Mutations in a nanobody designed against Nakaseomyces proteasome chaperone 4

Target, proteasome chaperone 4: MSQIVVDGLLVRVDCDVEDGVKSPISLNLCLSGDEELKSSRLECYYYTIMGRKDDVLGIPLRDTSSDWIRDLARLCATMITKKYNKPCYVTISTVGENNFQASTIPLLAAVKEHVATLVN

Starting nanobody: QVQLQESGGGLVQAGGSLRLSCAASGGTFDIAYMAWFRQAPGKAREFAAGIFVRSGHTDYEDSVKGRFTISRDNAKNTMYLQMNSLKPEDTAVYYCAADTEEGLYDTDFGSEYAYWGKGTQVTVSS

Predicted complex (target, then binder):
Amino acid sequence: MSQIVVDGLLVRVDCDVEDGVKSPISLNLCLSGDEELKSSRLECYYYTIMGRKDDVLGIPLRDTSSDWIRDLARLCATMITKKYNKPCYVTISTVGENNFQASTIPLLAAVKEHVATLVN
Amino acid sequence: QVQLQESGGGLVQAGGSLRLSCAASGGTFDIAYMAWFRQAPGKAREFAAGIFVRSGHTDYEDSVKGRFTISRDNAKNTMYLQMNSLKPEDTAVYYCAADTEEGLYDTDFGSEYAYWGKGTQVTVSS
Repeated sequence: MSQIVVDGLLVRVDCDVEDGVKSPISLNLCLSGDEELKSSRLECYYYTIMGRKDDVLGIPLRDTSSDWIRDLARLCATMITKKYNKPCYVTISTVGENNFQASTIPLLAAVKEHVATLVN
Repeated sequence: QVQLQESGGGLVQAGGSLRLSCAASGGTFDIAYMAWFRQAPGKAREFAAGIFVRSGHTDYEDSVKGRFTISRDNAKNTMYLQMNSLKPEDTAVYYCAADTEEGLYDTDFGSEYAYWGKGTQVTVSS
């Protein structure tokens, strides 16, 4: 598990990669601001697979009212499936509020680096 | 072929403002992200601000956050950078850059974008 702070937003990154050849990659992001003793809430759940002609096919399994969270989930899932040619599940949860927005590129870079340490 | 043309650079006193424009033309179909980079004399070119074409979400380098605002007019295929509270250290050549979504994944989110403009000079006097 990895943590980063972007624009005051704490993002905990957890990635599960099993040894099975057909096992998908599962990425879990938890977003919190000034966190107190509050439970997390699942905001977005996104699934990608490699399609024909190197296209990545994606399906929102749980949608969110946050355009930023939806796009972050899609970008992370698409990036991972494209890089590793494996199905990818991305969940994004929030603690407290669900209207977070922060710089996306640093988050994508951190996710890419973290997943690379776990997938051989 | 995508072509990017910057405008709006010039000389301004510290504390002042400028607005840069970048007009995109040609086959812009696959462009997913546009950004402003800047290169100060004797320094490497560095990211300043970027925007996702589809969602409108923005990214800023820490030293410009709160002072610069990136925006885009999708109908005109034009990106803008509003620069307020300018400082002498903001003096640089500002470049417009654009990339595809796949290009972003392949380049480690660095300075290797598919398309670049020729740059516009911004000079901030003390």

The site was largely helical, with a hydrophobic patch (target Leu75, Met79, Ile105 and Leu108) and several charges (target Asp71, Arg74, Lys82 and Lys112). Numbering is sequential along each chain, and residues not labelled as the target's belong to the nanobody. All structures and binding outcomes were computed predictions; none was measured experimentally. Each step mutated the incumbent, the best design so far.

Step 1 put tryptophan in place of His57 in CDR2 and lysine in place of Phe109 in CDR3. The histidine had rested on target Asp67 and Trp68, the phenylalanine on target Ile105, Leu108 and Ala109. In predicted binding, the incumbent held a large advantage. The variant had no reliable pose, possibly because lysine brought a charge onto the hydrophobic patch.

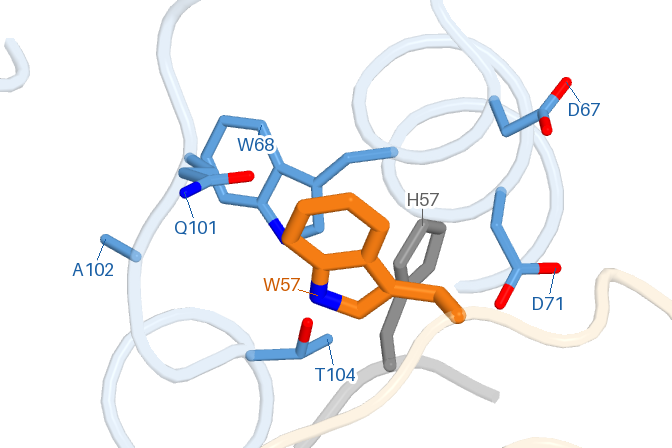
Tryptophan (orange) in place of His57 (gray), with target residues including Asp67 and Trp68 in blue. In every panel, a dashed line is a polar contact in that particular model; some don't hold up in repeat predictions, and the text doesn't count them.

Step 2 put aspartate in place of Ser55 and asparagine in place of Asp59, both in CDR2. Ser55 had hydrogen-bonded to target Asp71, and Asp59 to the backbone of target Thr104. The variant was dropped, with far worse predicted binding. Its placement was uncertain. Asparagine may accept a backbone hydrogen bond less well than aspartate, though either mutation could have been responsible.

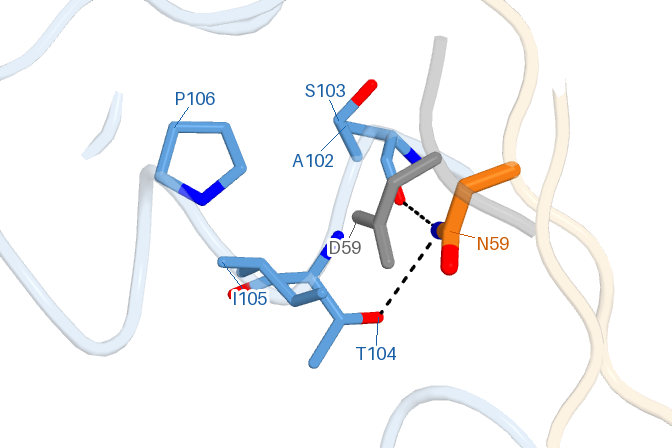
Asparagine in place of Asp59, with target Ser103, Thr104 and Ile105.

Step 3 put valine in place of Asp59, which also touched target Ser103 and Ile105, and arginine in place of Tyr105, a CDR3 residue lying against target Thr78 and Met79. The nanobody was expected to bind far less tightly. No dependable pose emerged; plausibly, valine forfeited a hydrogen bond and arginine suited the nonpolar surface poorly.

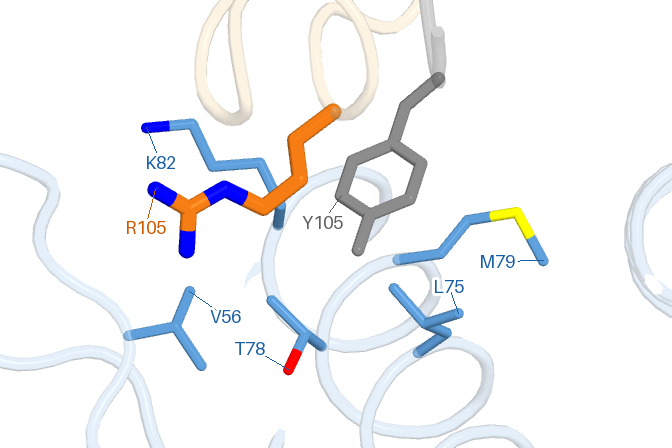
Arginine in place of Tyr105, overlaid on the incumbent's pose, with target Thr78 and Met79.

Step 4 combined asparagine in place of Asp59 with alanine in place of Phe52, whose ring reached from CDR2 to target Leu75, Thr104 and Ile105. The pair seemed to hurt modelled binding severely, and the pose was unresolved. Removing the ring may have left a cavity, but that effect could not be separated from the asparagine's.

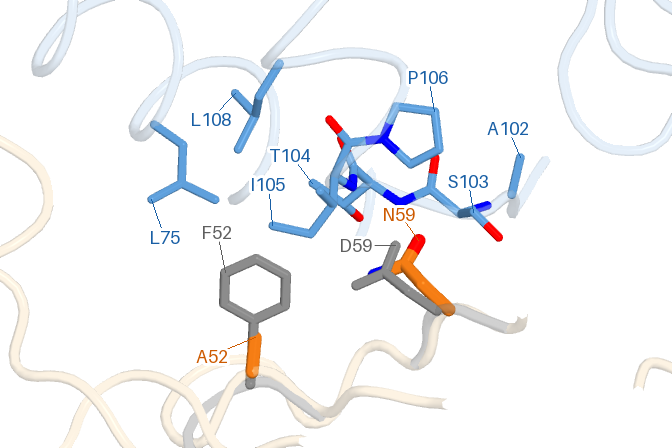
Alanine and asparagine in place of Phe52 and Asp59, overlaid on the incumbent's pose, with target Leu75, Thr104 and Ile105.

Step 5 put phenylalanine in place of Tyr105 and methionine in place of Phe109, altering two rings on the hydrophobic patch. Predicted binding was about tied, and the incumbent stayed. Phe105 kept the tyrosine's contacts and added target Leu75, suggesting that the hydroxyl was dispensable. Met109 touched only target Pro106.

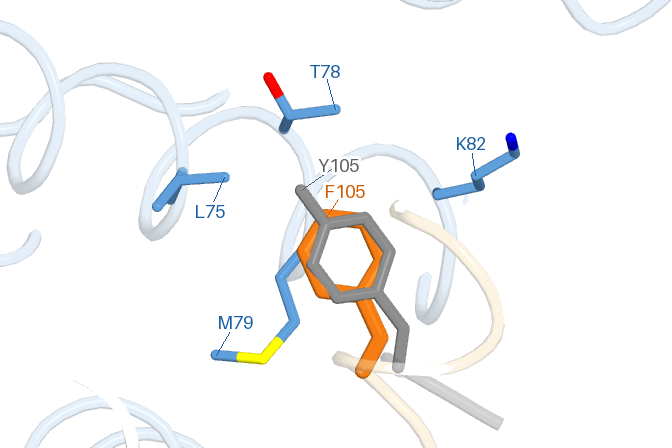
Phenylalanine in place of Tyr105, with target Leu75, Thr78 and Met79.

Step 6 put tryptophan in place of Phe52, on the hydrophobic patch, and aspartate in place of Glu102, which formed a salt bridge from CDR3 to target Lys82. The variant was predicted to bind better and became the incumbent. Trp52 met the same residues as phenylalanine, Asp102 kept the bridge, and Asp108 gained one to target Lys83. The larger ring may have filled the patch more fully, although neither mutation was tested alone.

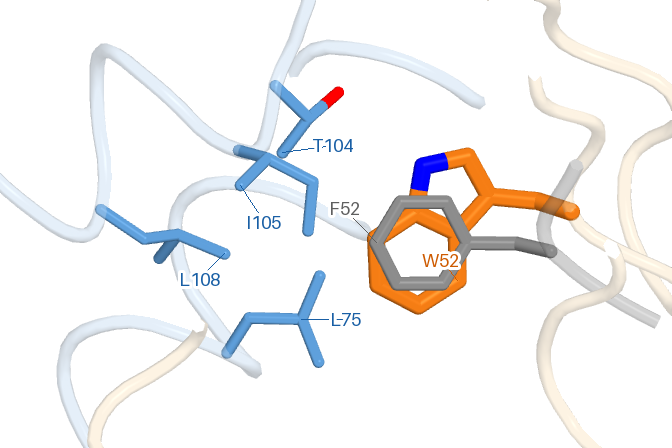
Tryptophan in place of Phe52, with target Leu75, Thr104, Ile105 and Leu108.

Step 7 put lysine in place of Arg54 in CDR2 and tyrosine in place of Phe109. The arginine had paired with target Asp71 while lying near target Arg74; the ring had touched target Met79, Ile105 and Leu108. The variant was expected to bind about as tightly and was not retained. Lys54 made no consistent contact, whereas Tyr109 added target Ala109 and Lys112, so losses and gains may have cancelled.

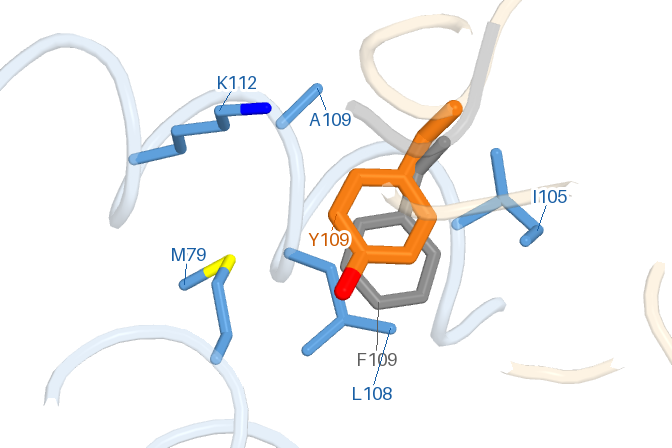
Tyrosine in place of Phe109, with target Met79, Ile105, Leu108 and Lys112.

Step 8 put tyrosines in place of Asp59, the partner of target Thr104, and Glu101, a CDR3 residue salt-bridged to target Arg74 and resting on target Leu75. This appeared very damaging to predicted binding. The nanobody could not be placed confidently, perhaps because bulky rings had displaced two anchoring carboxylates.

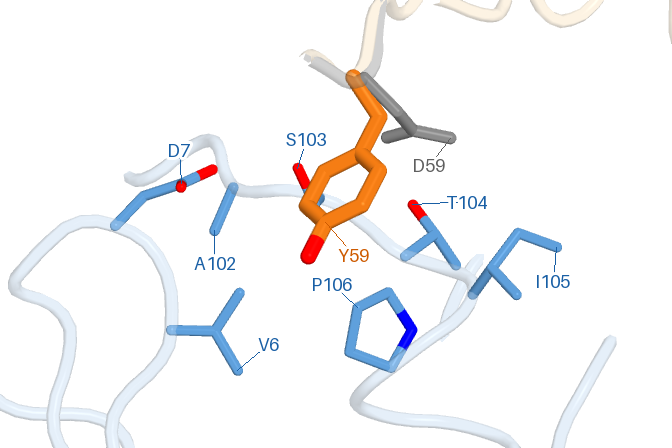
Tyrosine in place of Asp59, overlaid on the incumbent's pose, with target Ser103, Thr104 and Ile105.

Step 9 put valine in place of His57, which touched target Asp67 and Trp68, and tryptophan in place of Asp102, which paired with target Lys82. The advantage in computed binding went to the incumbent. Val57 reached only target Trp68, and Trp102 lay against target Val56, Thr78 and Lys82. The added packing apparently did not make up for the lost salt bridge and histidine contact.

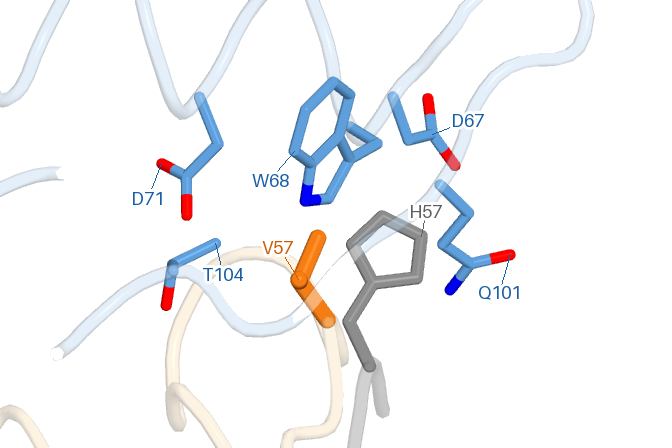
Valine in place of His57, with target Asp67, Trp68 and Asp71.

Step 10 put glutamine in place of Glu101, the partner of target Arg74, and tyrosine in place of Phe109 on the hydrophobic patch. The variant was dropped, being predicted to bind far worse. It had no trustworthy pose. Since Tyr109 had been tolerated in step 7, losing the charge at position 101 was the likelier cause.

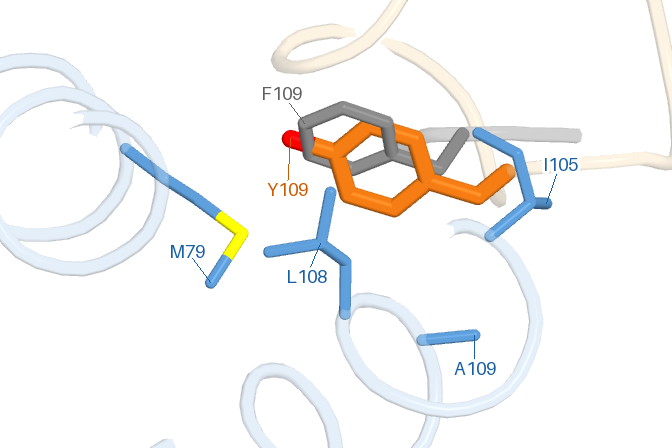
Tyrosine in place of Phe109, with target Met79, Ile105, Leu108 and Ala109.

Step 11 paired asparagine in place of Asp59 with lysine in place of Tyr33, a CDR1 residue that grazed target Ile105. Binding was expected to be much weaker. The pose was undetermined, as in each earlier variant lacking Asp59, which again pointed to its backbone hydrogen bond without clearing the lysine.

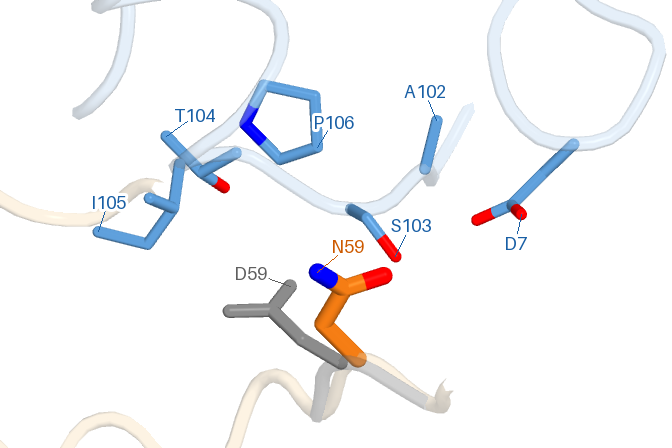
Asparagine in place of Asp59, overlaid on the incumbent's pose, with target Ser103, Thr104 and Ile105.

Step 12 put serine in place of Arg54, which paired with target Asp71, and threonine in place of Phe109, which covered target Met79, Ile105 and Leu108. Modelled binding seemed to suffer greatly, and no reliable contacts could be assigned. Threonine may have been too small and polar for the patch, and serine may have contributed.

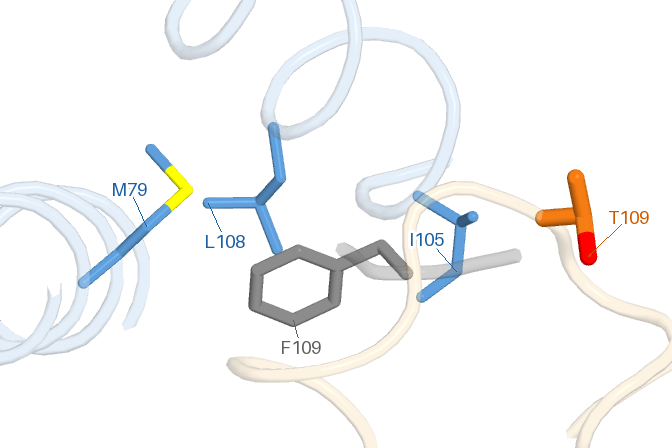
Threonine in place of Phe109, overlaid on the incumbent's pose, with target Met79, Ile105 and Leu108.

Step 13 put glutamate in place of Ser55, which now only brushed target Asp71, and phenylalanine in place of Tyr105, which touched target Leu75, Thr78, Met79 and Lys82. The variant held a large advantage in predicted binding and became the incumbent. Glu55 formed a salt bridge to target Arg74 despite lying near target Asp71, to which His57 now hydrogen-bonded. The Phe105 backbone bonded to target Lys112. The new bridge was a plausible source of the gain, though its contribution was not isolated.

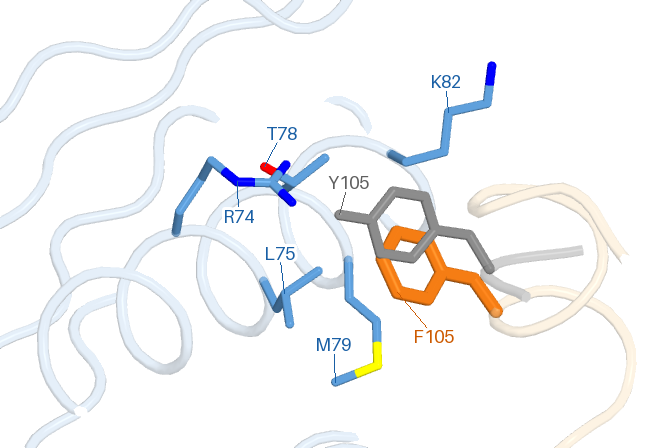
Phenylalanine in place of Tyr105, with target Leu75, Thr78, Met79 and Lys82.

Step 14 put arginine in place of Asp59, now bonded to the backbone of target Thr104 and Ile105, and tryptophan in place of Asp108, a CDR3 residue paired with target Lys112. The variant was discarded, with much poorer predicted binding. No convincing pose was found, probably because neither replacement could reproduce its aspartate's polar contacts.

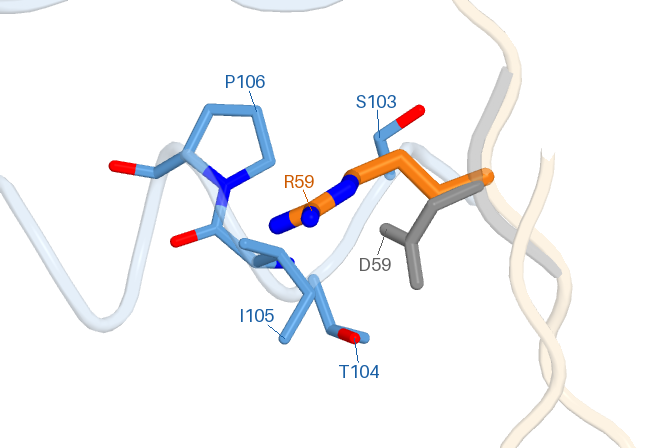
Arginine in place of Asp59, overlaid on the incumbent's pose, with target Thr104 and Ile105.

Step 15 put phenylalanine in place of Tyr33, beside target Ile105, and lysine in place of His57, which touched target Trp68 and Asp71. The nanobody was expected to bind far less tightly. Phe33 kept its contact, while Lys57 retained only target Trp68. The lost hydrogen bond to target Asp71 may have mattered, but the contacts did not fully explain so large a decline.

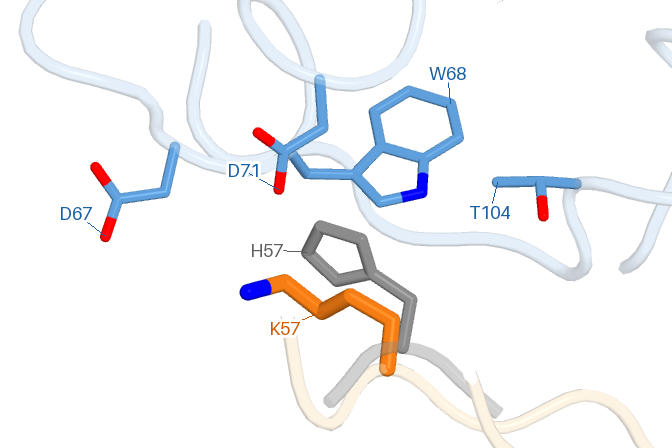
Lysine in place of His57, with target Asp67, Trp68 and Asp71.

Step 16 put tyrosine in place of Gly110 and aspartate in place of Glu112, two CDR3 positions without persistent target contacts. The pair seemed to help predicted binding and was kept. Tyr110 settled against target Ile105, while Asp112 remained unengaged. Target Lys112 lost its bridge to Asp108 but gained contacts with Thr107 and Phe109. Wider coverage of the hydrophobic patch may explain the improvement, although the mutations were tested only together.

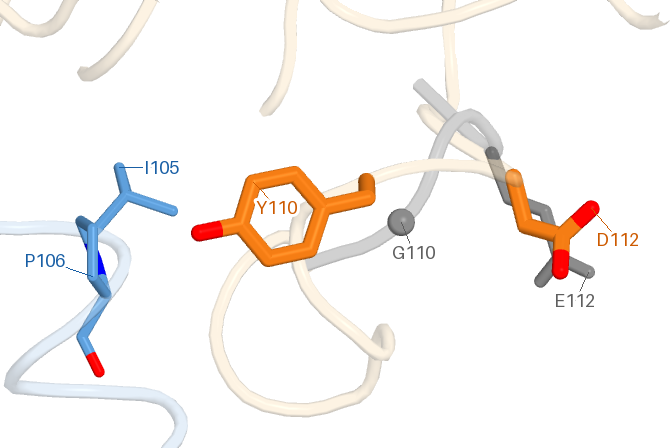
Tyrosine and aspartate in place of Gly110 and Glu112, with target Ile105 and Pro106.

This last variant was the best overall, with far better predicted binding than the start and a confidently modelled interface. It carried Trp52, Glu55, Asp102, Phe105, Tyr110 and Asp112.

Final nanobody: QVQLQESGGGLVQAGGSLRLSCAASGGTFDIAYMAWFRQAPGKAREFAAGIWVREGHTDYEDSVKGRFTISRDNAKNTMYLQMNSLKPEDTAVYYCAADTEDGLFDTDFYSDYAYWGKGTQVTVSS

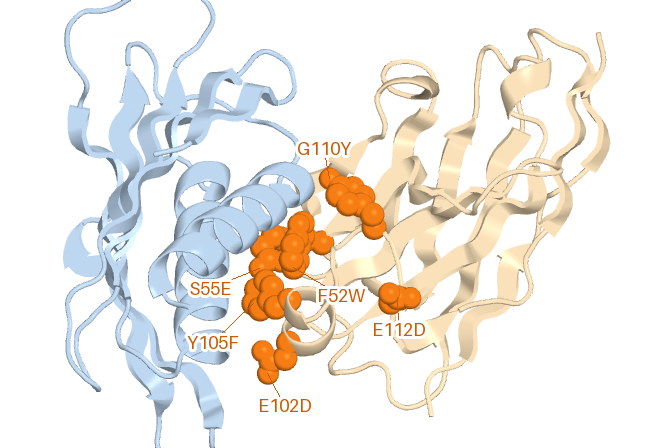
The final complex, with the target pale blue, the nanobody pale orange and the mutated side chains as orange spheres.

Although paired mutations left individual roles tentative, the predictions favored aromatic side chains at nanobody positions 52, 105, 109 and 110, covering target Leu75, Met79, Ile105 and Leu108. Around them, they favored glutamates at 55 and 101 facing target Arg74, an acid at 102 facing target Lys82, histidine at 57 against target Trp68 and Asp71, and aspartate at 59 on the backbone of target Thr104 and Ile105. The changes they argued against were replacing Asp59 or His57, removing the charge at 101 or 102, and exchanging the rings on the hydrophobic patch for small or positively charged side chains.